# Designing a minibinder against arsenate reductase

A polar protein surface is hard to bind: its side chains are already well solvated, and a partner must replace the hydrogen bonds it takes from water. This site on arsenate reductase from Betaproteobacteria posed that problem, with charged and small polar residues spread across loops and helices and little hydrophobic surface to bury.

Target sequence: MIVLHGIPNCDTVKKAKNRLAGYGLEFEFRDFKKQRPSEAEICSWLEQVPLATLLNKRGTSWRKLDAETQQKVLSSTAEAVKLMSEMPSLIKRPVLECGGKVYAGFSEETYDGIFNRQAPCRQG

Starting binder sequence: MSEETRKILRKALKERKKEFRKRLKEENEKMSEEDISDFIDDLFDKLDDEIDKVGEKEFEKFLDTVMEEYFRIAQ

The two are predicted to dock like this:
């Protein structure tokens, strides 16, 4: 039911894992580097998470792209989806799937809001 | 490379990550904590991938060079 996507050695992903474990929640972890998300999967996330939020513009992968590629991606969702599937480090991490909802990034406040008083994604 | 060597290099990488994070927090006023985390995680994930390619003897110089380059990029 709960799926957490990311890169296992990222500090932010580790914080998210620890927070979920602290709530006593079971989840499946999906490693972007072992299984790149498909374009269809990324499109499904974009139905709930704006591209400006899902695209990791603060990481080194984005900053190393030439300006022409950056412009193309910012002006075309199709190009963004294609590139994020090819280079998952461009995807904001972690991505949390819970109860049909999708959340990008981690903060204790956001996760507490999802799980603390309401547990719509909670199994059981 | 040996499993023991890989563990040593990975530990060194973790310590360098802590140092780089501290430096960015102190010397970069534009990036939020979340921005710093995104930048550092992306960089050090790539550096972790490079451990086997660069080799033990060159790894510390490689880290020094890359960290200075990426510190400038973060500004």
């Amino acid at each position: 039911m709960i799926v957490l996507h990311g890169i296992p050695n990222c500090d932010t992903v580790k914080k998210a894992k620890n927070r979920l474990a602290g709530y006593g929640l079971e989840f499946e972890f999906r490693d972007f580097k072992k299984q790149r998300p498909s374009e269809a999967e990324i499109c499904s996330w974009l139905e709930q998470v704006p591209l400006a939020t899902l695209l990791n513009k603060r990481g080194t992968s984005w900053r190393k792209l030439d300006a022409e590629t950056q412009q193309k991606v910012l002006s075309s969702t199709a190009e963004a989806v294609k590139l994020m599937s090819e280079m998952p480090s461009l995807i904001k991490r972690p991505v949390l799937e819970c109860g049909g909802k999708v959340y990008a990034g981690f903060s204790e406040e956001t996760y507490d809001g999802i799980f603390n008083r309401q547990a719509p994604c909670r199994q059981g | 490379m040996s499993e023991e060597t890989r563990k040593i290099l990975r530990k060194a990488l973790k310590e360098r990550k802590k140092e780089f994070r501290k430096r960015l927090k102190e010397e970069n006023e534009k990036m939020s904590e979340e921005d710093i985390s995104d930048f550092i995680d992306d960089l050090f994930d790539k550096l972790d991938d490079e451990i086997d390619k660069v080799g033990e003897k060159e790894f510390e110089k490689f880290l020094d060079t890359v960290m200075e380059e990426y510190f400038r990029i973060a500004q």

Nothing was assayed; every structure and every effect on binding was a model's prediction. The starting binder, 75 residues in three helices, had no reliable placement on the target. It served as the first running best, and each mutant was made from the running best of the moment.

## Mutant 1: E34->L and Y70->Q

Carrying E34->L and Y70->Q, the binder was predicted to interact more weakly than the running best. Helix 2 lost a charge, and helix 3 traded an aromatic ring for an amide. Neither design docked convincingly, so no contact explained the loss, and the mutations were dropped.

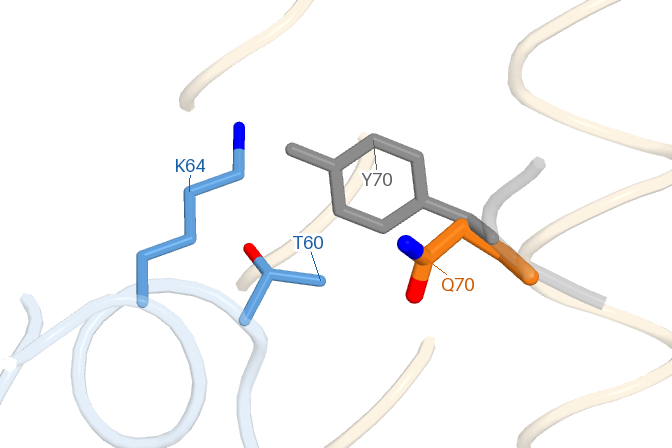
Y70->Q near target T60 and K64, with the old side chain gray, the new one orange and target residues blue. These views use one predicted model apiece and draw its polar contacts as dashes; the description keeps to bonds found in a majority of the models.

## Mutant 2: D42->Y and Y70->Q

With D42->Y and Y70->Q, predicted affinity was lower than that of the running best. The same helix 3 amide now came with a bulky ring replacing a helix 2 carboxylate. Placement remained uncertain, leaving no contacts to interpret, and the starting design stayed.

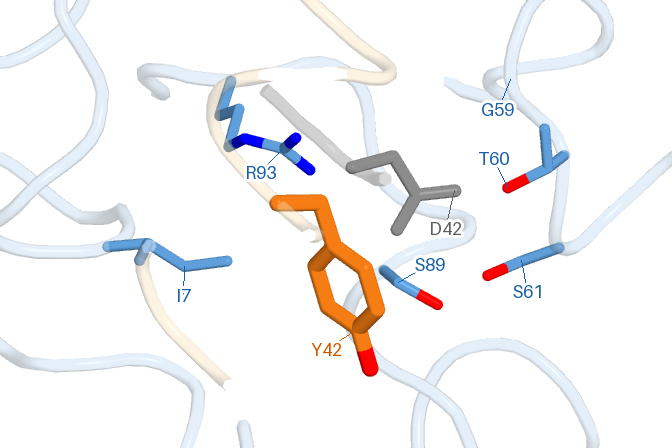
D42->Y with target G59, T60, S61, S89 and R93.

## Mutant 3: Y70->E

The Y70->E mutant was predicted to bind far better. The binder now took a defined position, with E70 on helix 3 forming a salt bridge to target R63. Glutamine is similar in size but neutral, and neither mutant containing it had improved. That suggested the charge mattered, although both had carried a second mutation. Y70->E became the running best.

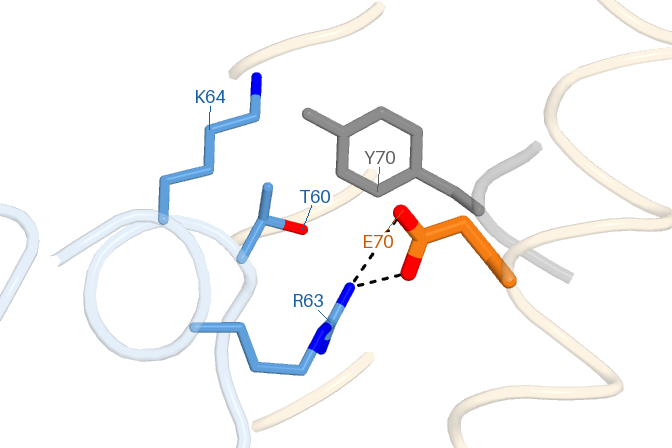
Y70->E with target T60, R63 and K64.

## Mutant 4: N28->I

Relative to the running best, N28->I was expected to bind far worse. Binder N28 lay in a loop and made no lasting contact with the target, yet the mutant could no longer be placed reliably. Asparagine tolerates backbone turns that branched isoleucine resists, so the loop may have been distorted. N28 was retained.

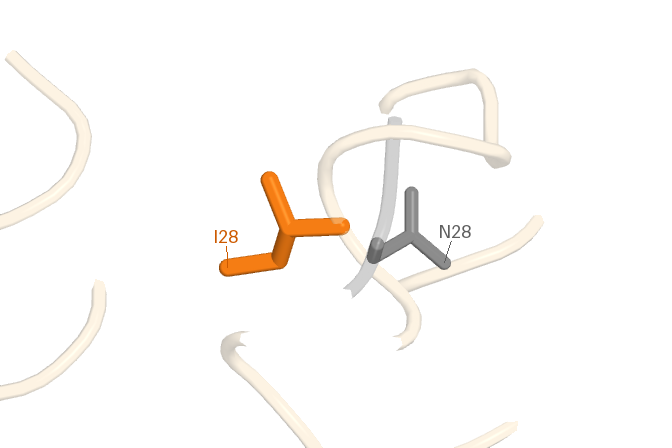
N28->I laid onto the earlier design's pose, with no target residue close enough to draw.

## Mutant 5: D38->R

The computed verdict on D38->R was much worsened binding. On helix 2, D38 had formed a salt bridge with target K92, rested against target N56, R58 and K92, and hydrogen-bonded through its backbone to target N56. With arginine, no dependable binding mode remained. A long positive side chain probably suited those basic neighbours poorly, and D38 stayed.

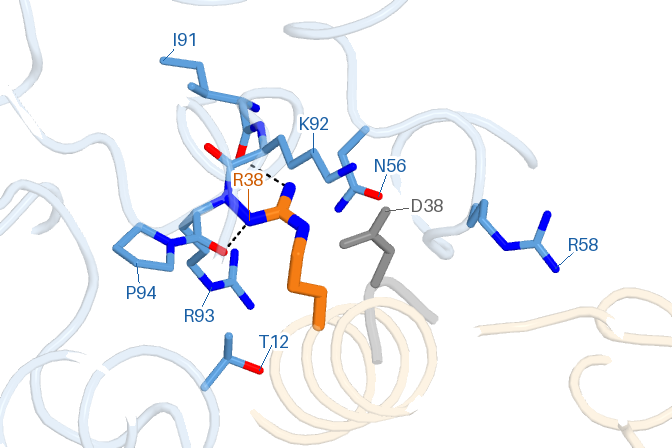
D38->R with target T12, N56, R58, K92 and R93.

## Mutant 6: L43->A and D49->N

Together, L43->A and D49->N made predicted binding much weaker. On helix 2, L43 had only grazed target T60, while D49 had formed a salt bridge with target K33. The mutant lacked a settled position and was discarded. Losing the ion pair was a plausible cause, but trimming leucine could also have loosened the binder's own packing.

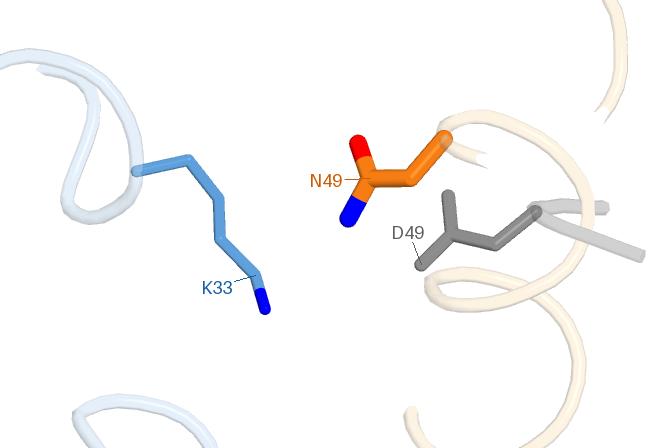
D49->N with target K33.

## Mutant 7: K14->R and K25->R

Carrying K14->R and K25->R, the binder formed a modelled interaction that roughly matched that of the running best. Both helix 1 positions kept their positive charge, and neither engaged the target consistently before or after. The mutations were not carried forward.

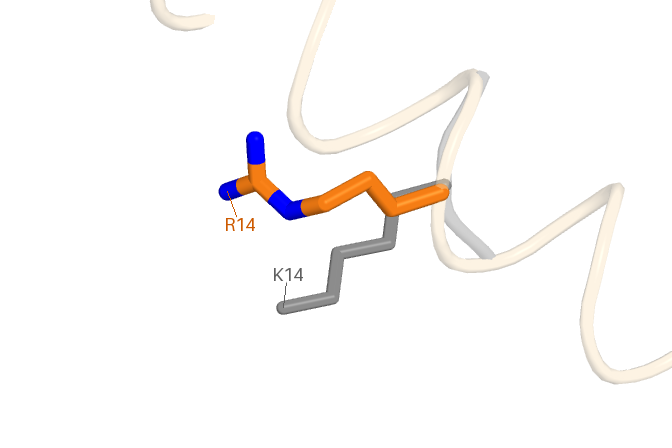
K14->R, with no target residue near enough to show.

## Mutant 8: I8->K and S37->D

With I8->K and S37->D, affinity appeared higher in the model than that of the running best. Position 8, on helix 1, had no steady contact either way. On helix 2, D37 settled against target T12, which serine had only brushed. Binder D41 also gained packing against target T12, and binder D42 against target R93, although binder R21 approached the like charge of target K15.

Helix 2 may have seated more closely, but neither mutation was tested alone. Both entered the running best.

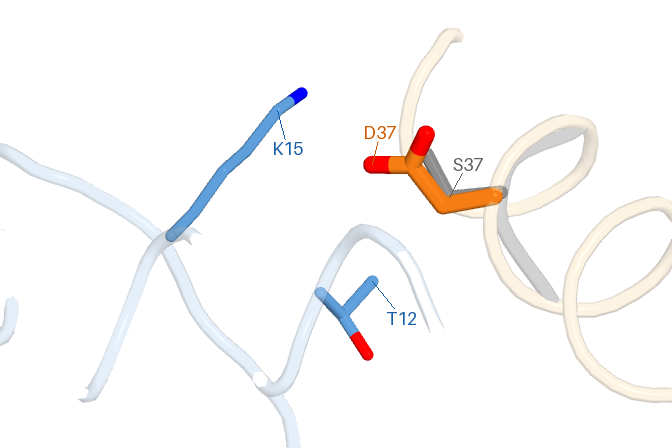
S37->D with target T12 and K15.

## Mutant 9: D42->N and D48->E

The mutant with D42->N and D48->E, both on helix 2, was predicted to bind far worse. D42 had lain against target G59 and R93, hydrogen-bonded to target T60 and S61, and formed a salt bridge with that arginine. N42 kept the hydrogen bonds and added one to the backbone of target S89, but lost target R93. E48 hydrogen-bonded to target N9, which D48 had scarcely reached.

The added hydrogen bonds apparently could not offset the lost ion pair and shifts elsewhere, including binder D41 nearing the like-charged target D11. The pair was dropped.

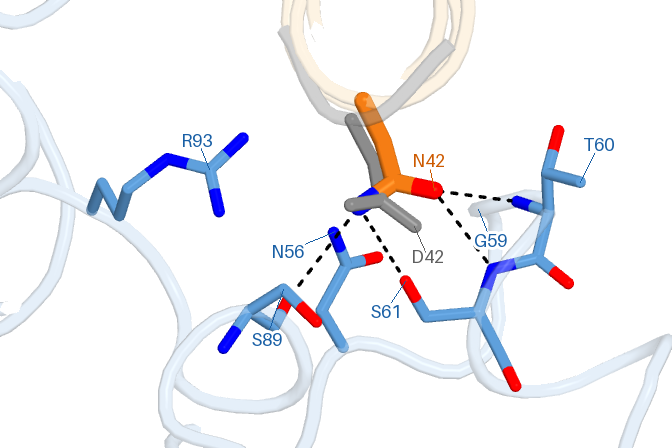
D42->N with target T60, S61, S89 and R93.

## Mutant 10: I40->A and I73->M

Relative to the running best, I40->A with I73->M was expected to bind far worse. On helix 2, alanine gave up a marginal contact with target D11; on helix 3, methionine leaned on target R63 as isoleucine had. Elsewhere, binder D38 lost its backbone hydrogen bond to target N56, while binder D37 gained a salt bridge to target K15. These mixed changes did not readily explain so large a loss, and altered packing within the binder was a possibility. Both isoleucines stayed.

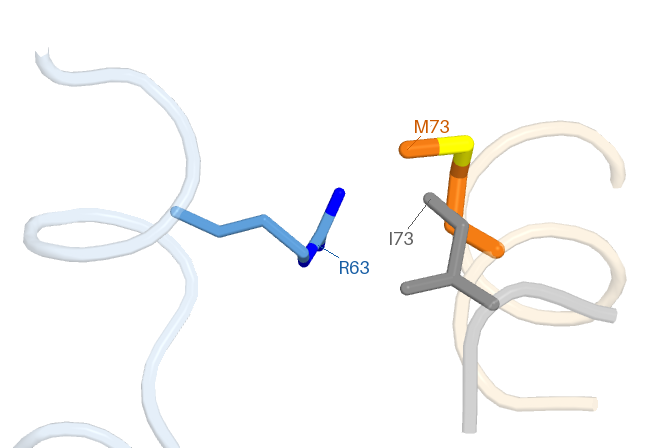
I73->M with target R63.

## Mutant 11: D42->N

For D42->N alone, the predicted verdict was sharply worsened binding. Where D42 had tied helix 2 to target G59, T60, S61 and R93, the mutant had no trustworthy placement. Asparagine nearly preserves aspartate's shape, so this result pointed to the charge and showed that a large loss did not require D48->E. D42 was kept.

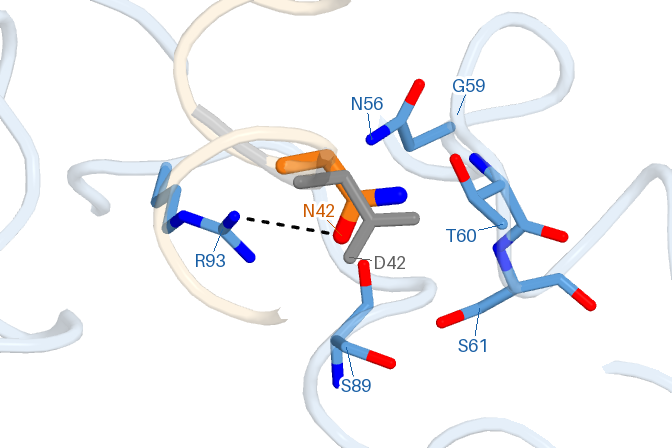
D42->N with target N56, G59, T60, S61 and R93.

## Mutant 12: L43->K and K46->I

L43->K and K46->I made modelled binding much weaker. Both new helix 2 side chains pressed against target T60, but the hydrogen bonds from K46 to target S61 and S89 disappeared. Binder D38 and D42 also lost packing against target K92 and G59, respectively. A charge in leucine's place may have disturbed the helix's seating, though the two effects could not be separated. Neither mutation was kept.

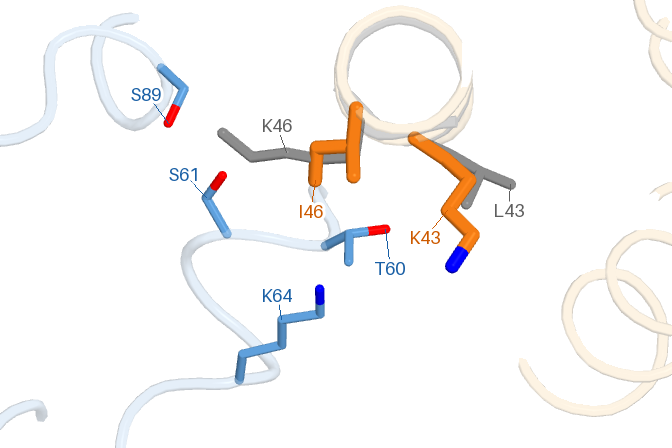
K46->I and L43->K with target T60, S61, K64 and S89.

## Mutant 13: K46->Y and D64->N

Carrying K46->Y and D64->N, the binder formed a stronger predicted interaction than the running best. On helix 2, Y46 exchanged lysine's hydrogen bonds to target S61 and S89 for packing against target T60 and K64. Binder position 64, on helix 3, had no persistent contact before or after. Binder D37 gained a salt bridge to target K15 and binder D38 a hydrogen bond to target T12, while binder R21 left the vicinity of target K15.

Tyrosine plausibly helped by offering a broad ring and removing a positive charge near a basic patch, but D64->N could have contributed. Both joined the running best.

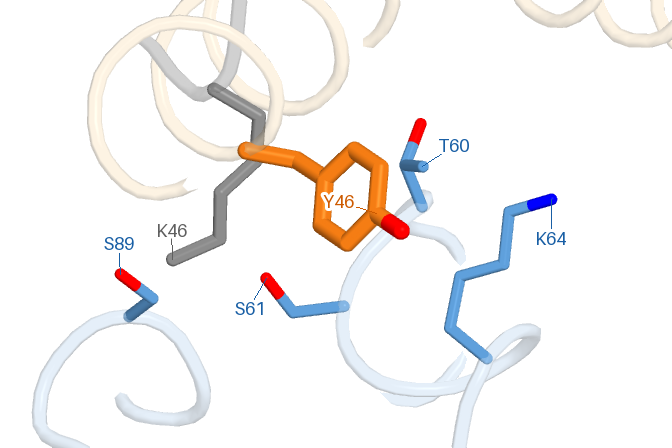
K46->Y with target T60, S61, K64 and S89.

## Mutant 14: A12->I and Y46->E

With A12->I and Y46->E, computed affinity was lower than that of the running best. Binder position 12, on helix 1, made no regular contact in either form. On helix 2, E46 replaced the ring's packing with a hydrogen bond to target T60 and a salt bridge to target K64, while binder D38 lost its hydrogen bond to target T12. Aromatic packing may have been worth more than an exposed ion pair, or the larger I12 may have strained the binder. Both mutations were dropped.

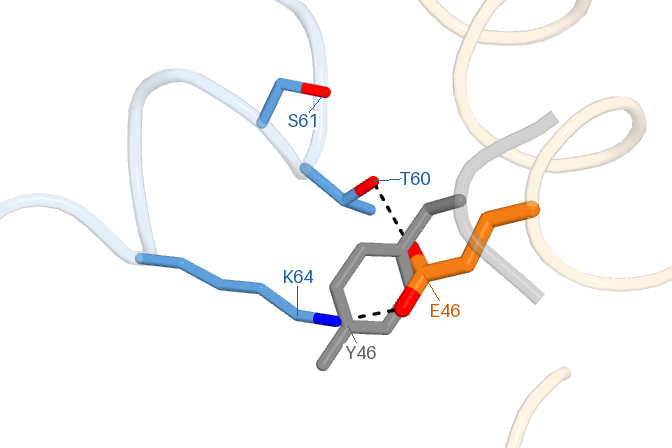
Y46->E with target T60, S61 and K64.

## Mutant 15: E70->H

The E70->H mutant was predicted to bind far worse. On helix 3, histidine preserved the packing and hydrogen bond with target T60, but offered target R63 a hydrogen bond in place of a salt bridge. Histidine is mostly uncharged at neutral pH, so this result fitted the earlier ones with tyrosine and glutamine: the position seemed to need a carboxylate. E70 stayed.

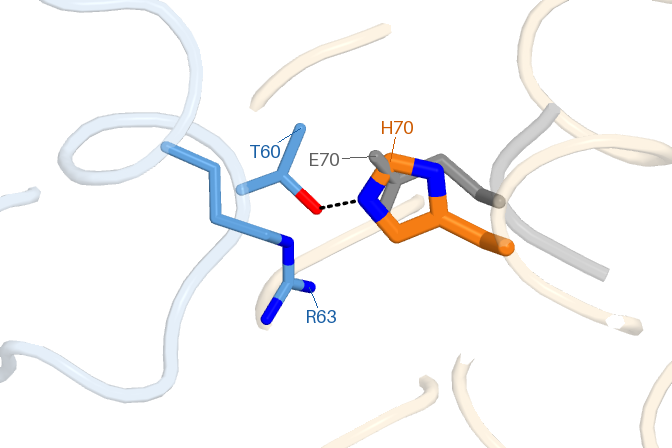
E70->H with target T60 and R63.

## Mutant 16: D42->A and D45->T

Relative to the running best, D42->A with D45->T was expected to bind worse. On helix 2, A42 still touched target G59 but lost aspartate's hydrogen bond to target N56 and salt bridge to target R93. T45 hydrogen-bonded to that arginine, giving up a salt bridge to target K33 and a hydrogen bond to target S89.

New salt bridges, from binder E33 to target K15 and binder D48 to target K33, may explain why the loss was smaller than with D42->N, though the parent designs also differed. Both aspartates were retained.

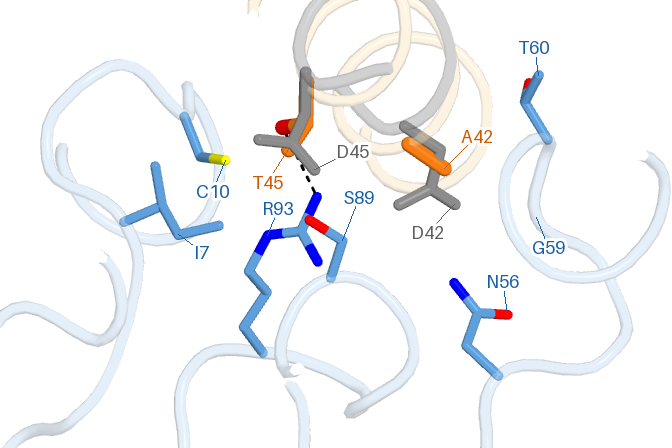
D42->A and D45->T with target N56, G59, S89 and R93.

## Mutant 17: D35->E and I73->A

The modelled verdict on D35->E with I73->A was worsened binding. On helix 2, glutamate lost the salt bridge that D35 had made with target R58, despite having the same charge. On helix 3, alanine still met target R63, with a smaller side chain. Binder D42 also shifted its hydrogen bonding from target N56 to the backbone of target T60 and S61. Either the acid's length or the reduced bulk could have mattered, and neither mutation was kept.

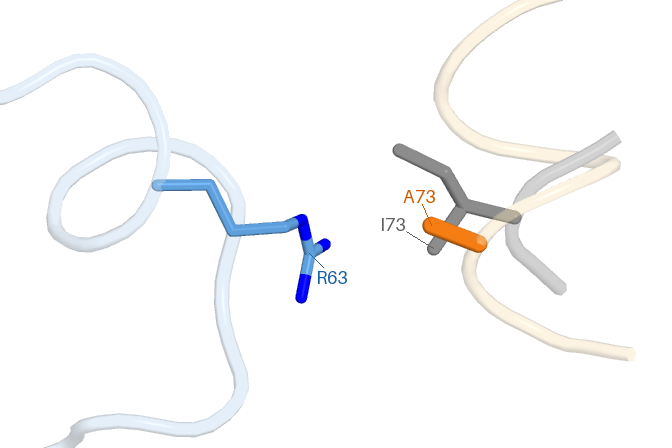
I73->A with target R63.

## Mutant 18: L43->Q and D45->Y

L43->Q and D45->Y made predicted binding far weaker. On helix 2, D45 had engaged target K33 and S89, and L43 had lightly touched target T60. The mutant had no clear docking position and was discarded. Tyrosine removed a charge and added bulk, while glutamine made a hydrophobic position polar; either might have been responsible.

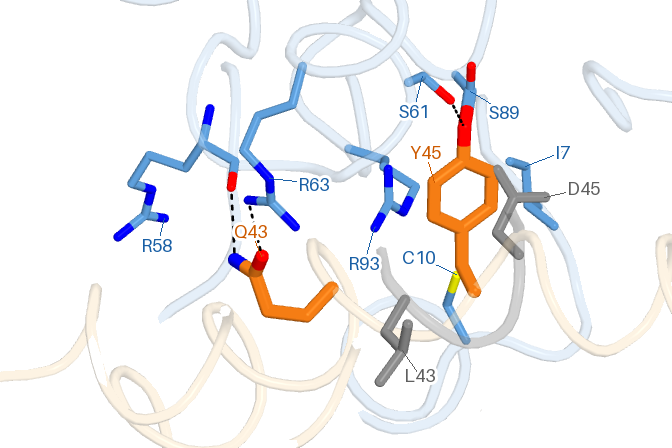
D45->Y and L43->Q with target I7, C10, S61, S89 and R93.

## The final design

The overall best was mutant 13, carrying I8->K, S37->D, K46->Y, D64->N and Y70->E. It was predicted to bind far better than the start, with a confidently modelled interface.

Final binder sequence: MSEETRKKLRKALKERKKEFRKRLKEENEKMSEEDIDDFIDDLFDYLDDEIDKVGEKEFEKFLNTVMEEEFRIAQ

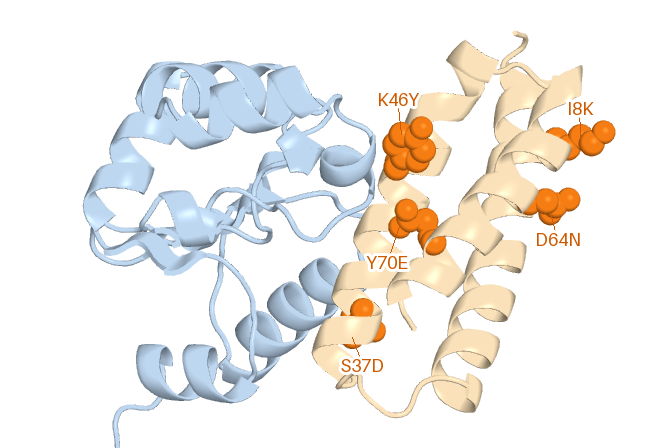
The final complex, with the target pale blue, the binder pale orange and side chains that differ from the start as orange spheres.

## What this target wanted from a binder

The predictions favored an acidic face on helix 2, spaced to meet the target's basic residues. Binder D35, D37, D38 and D42 paired with target R58, K15, K92 and R93, respectively, and binder D45 and D49 shared target K33. On helix 3, binder E69 met target K64 and binder E70 met target R63. Single mutations gave the clearest support for carboxylates at binder positions 38, 42 and 70.

Other chemistry completed the interface. Binder D41 hydrogen-bonded to the backbone of target D11 and T12. It and binder D37 lay near the negative charge of target D11, which binder K17 and R21 met with salt bridges. The favored design also packed an aromatic Y46 against target T60 and K64, and a hydrophobic I73 against target R63.

The predictions argued against neutralizing or reversing the key acids, even where hydrogen bonds survived, and against isoleucine at binder loop position 28. Less certainly, because the mutations came in pairs, they disfavored lengthening binder D35, replacing binder I40, L43 or I73, and trading the ring of binder Y46 for one more acid.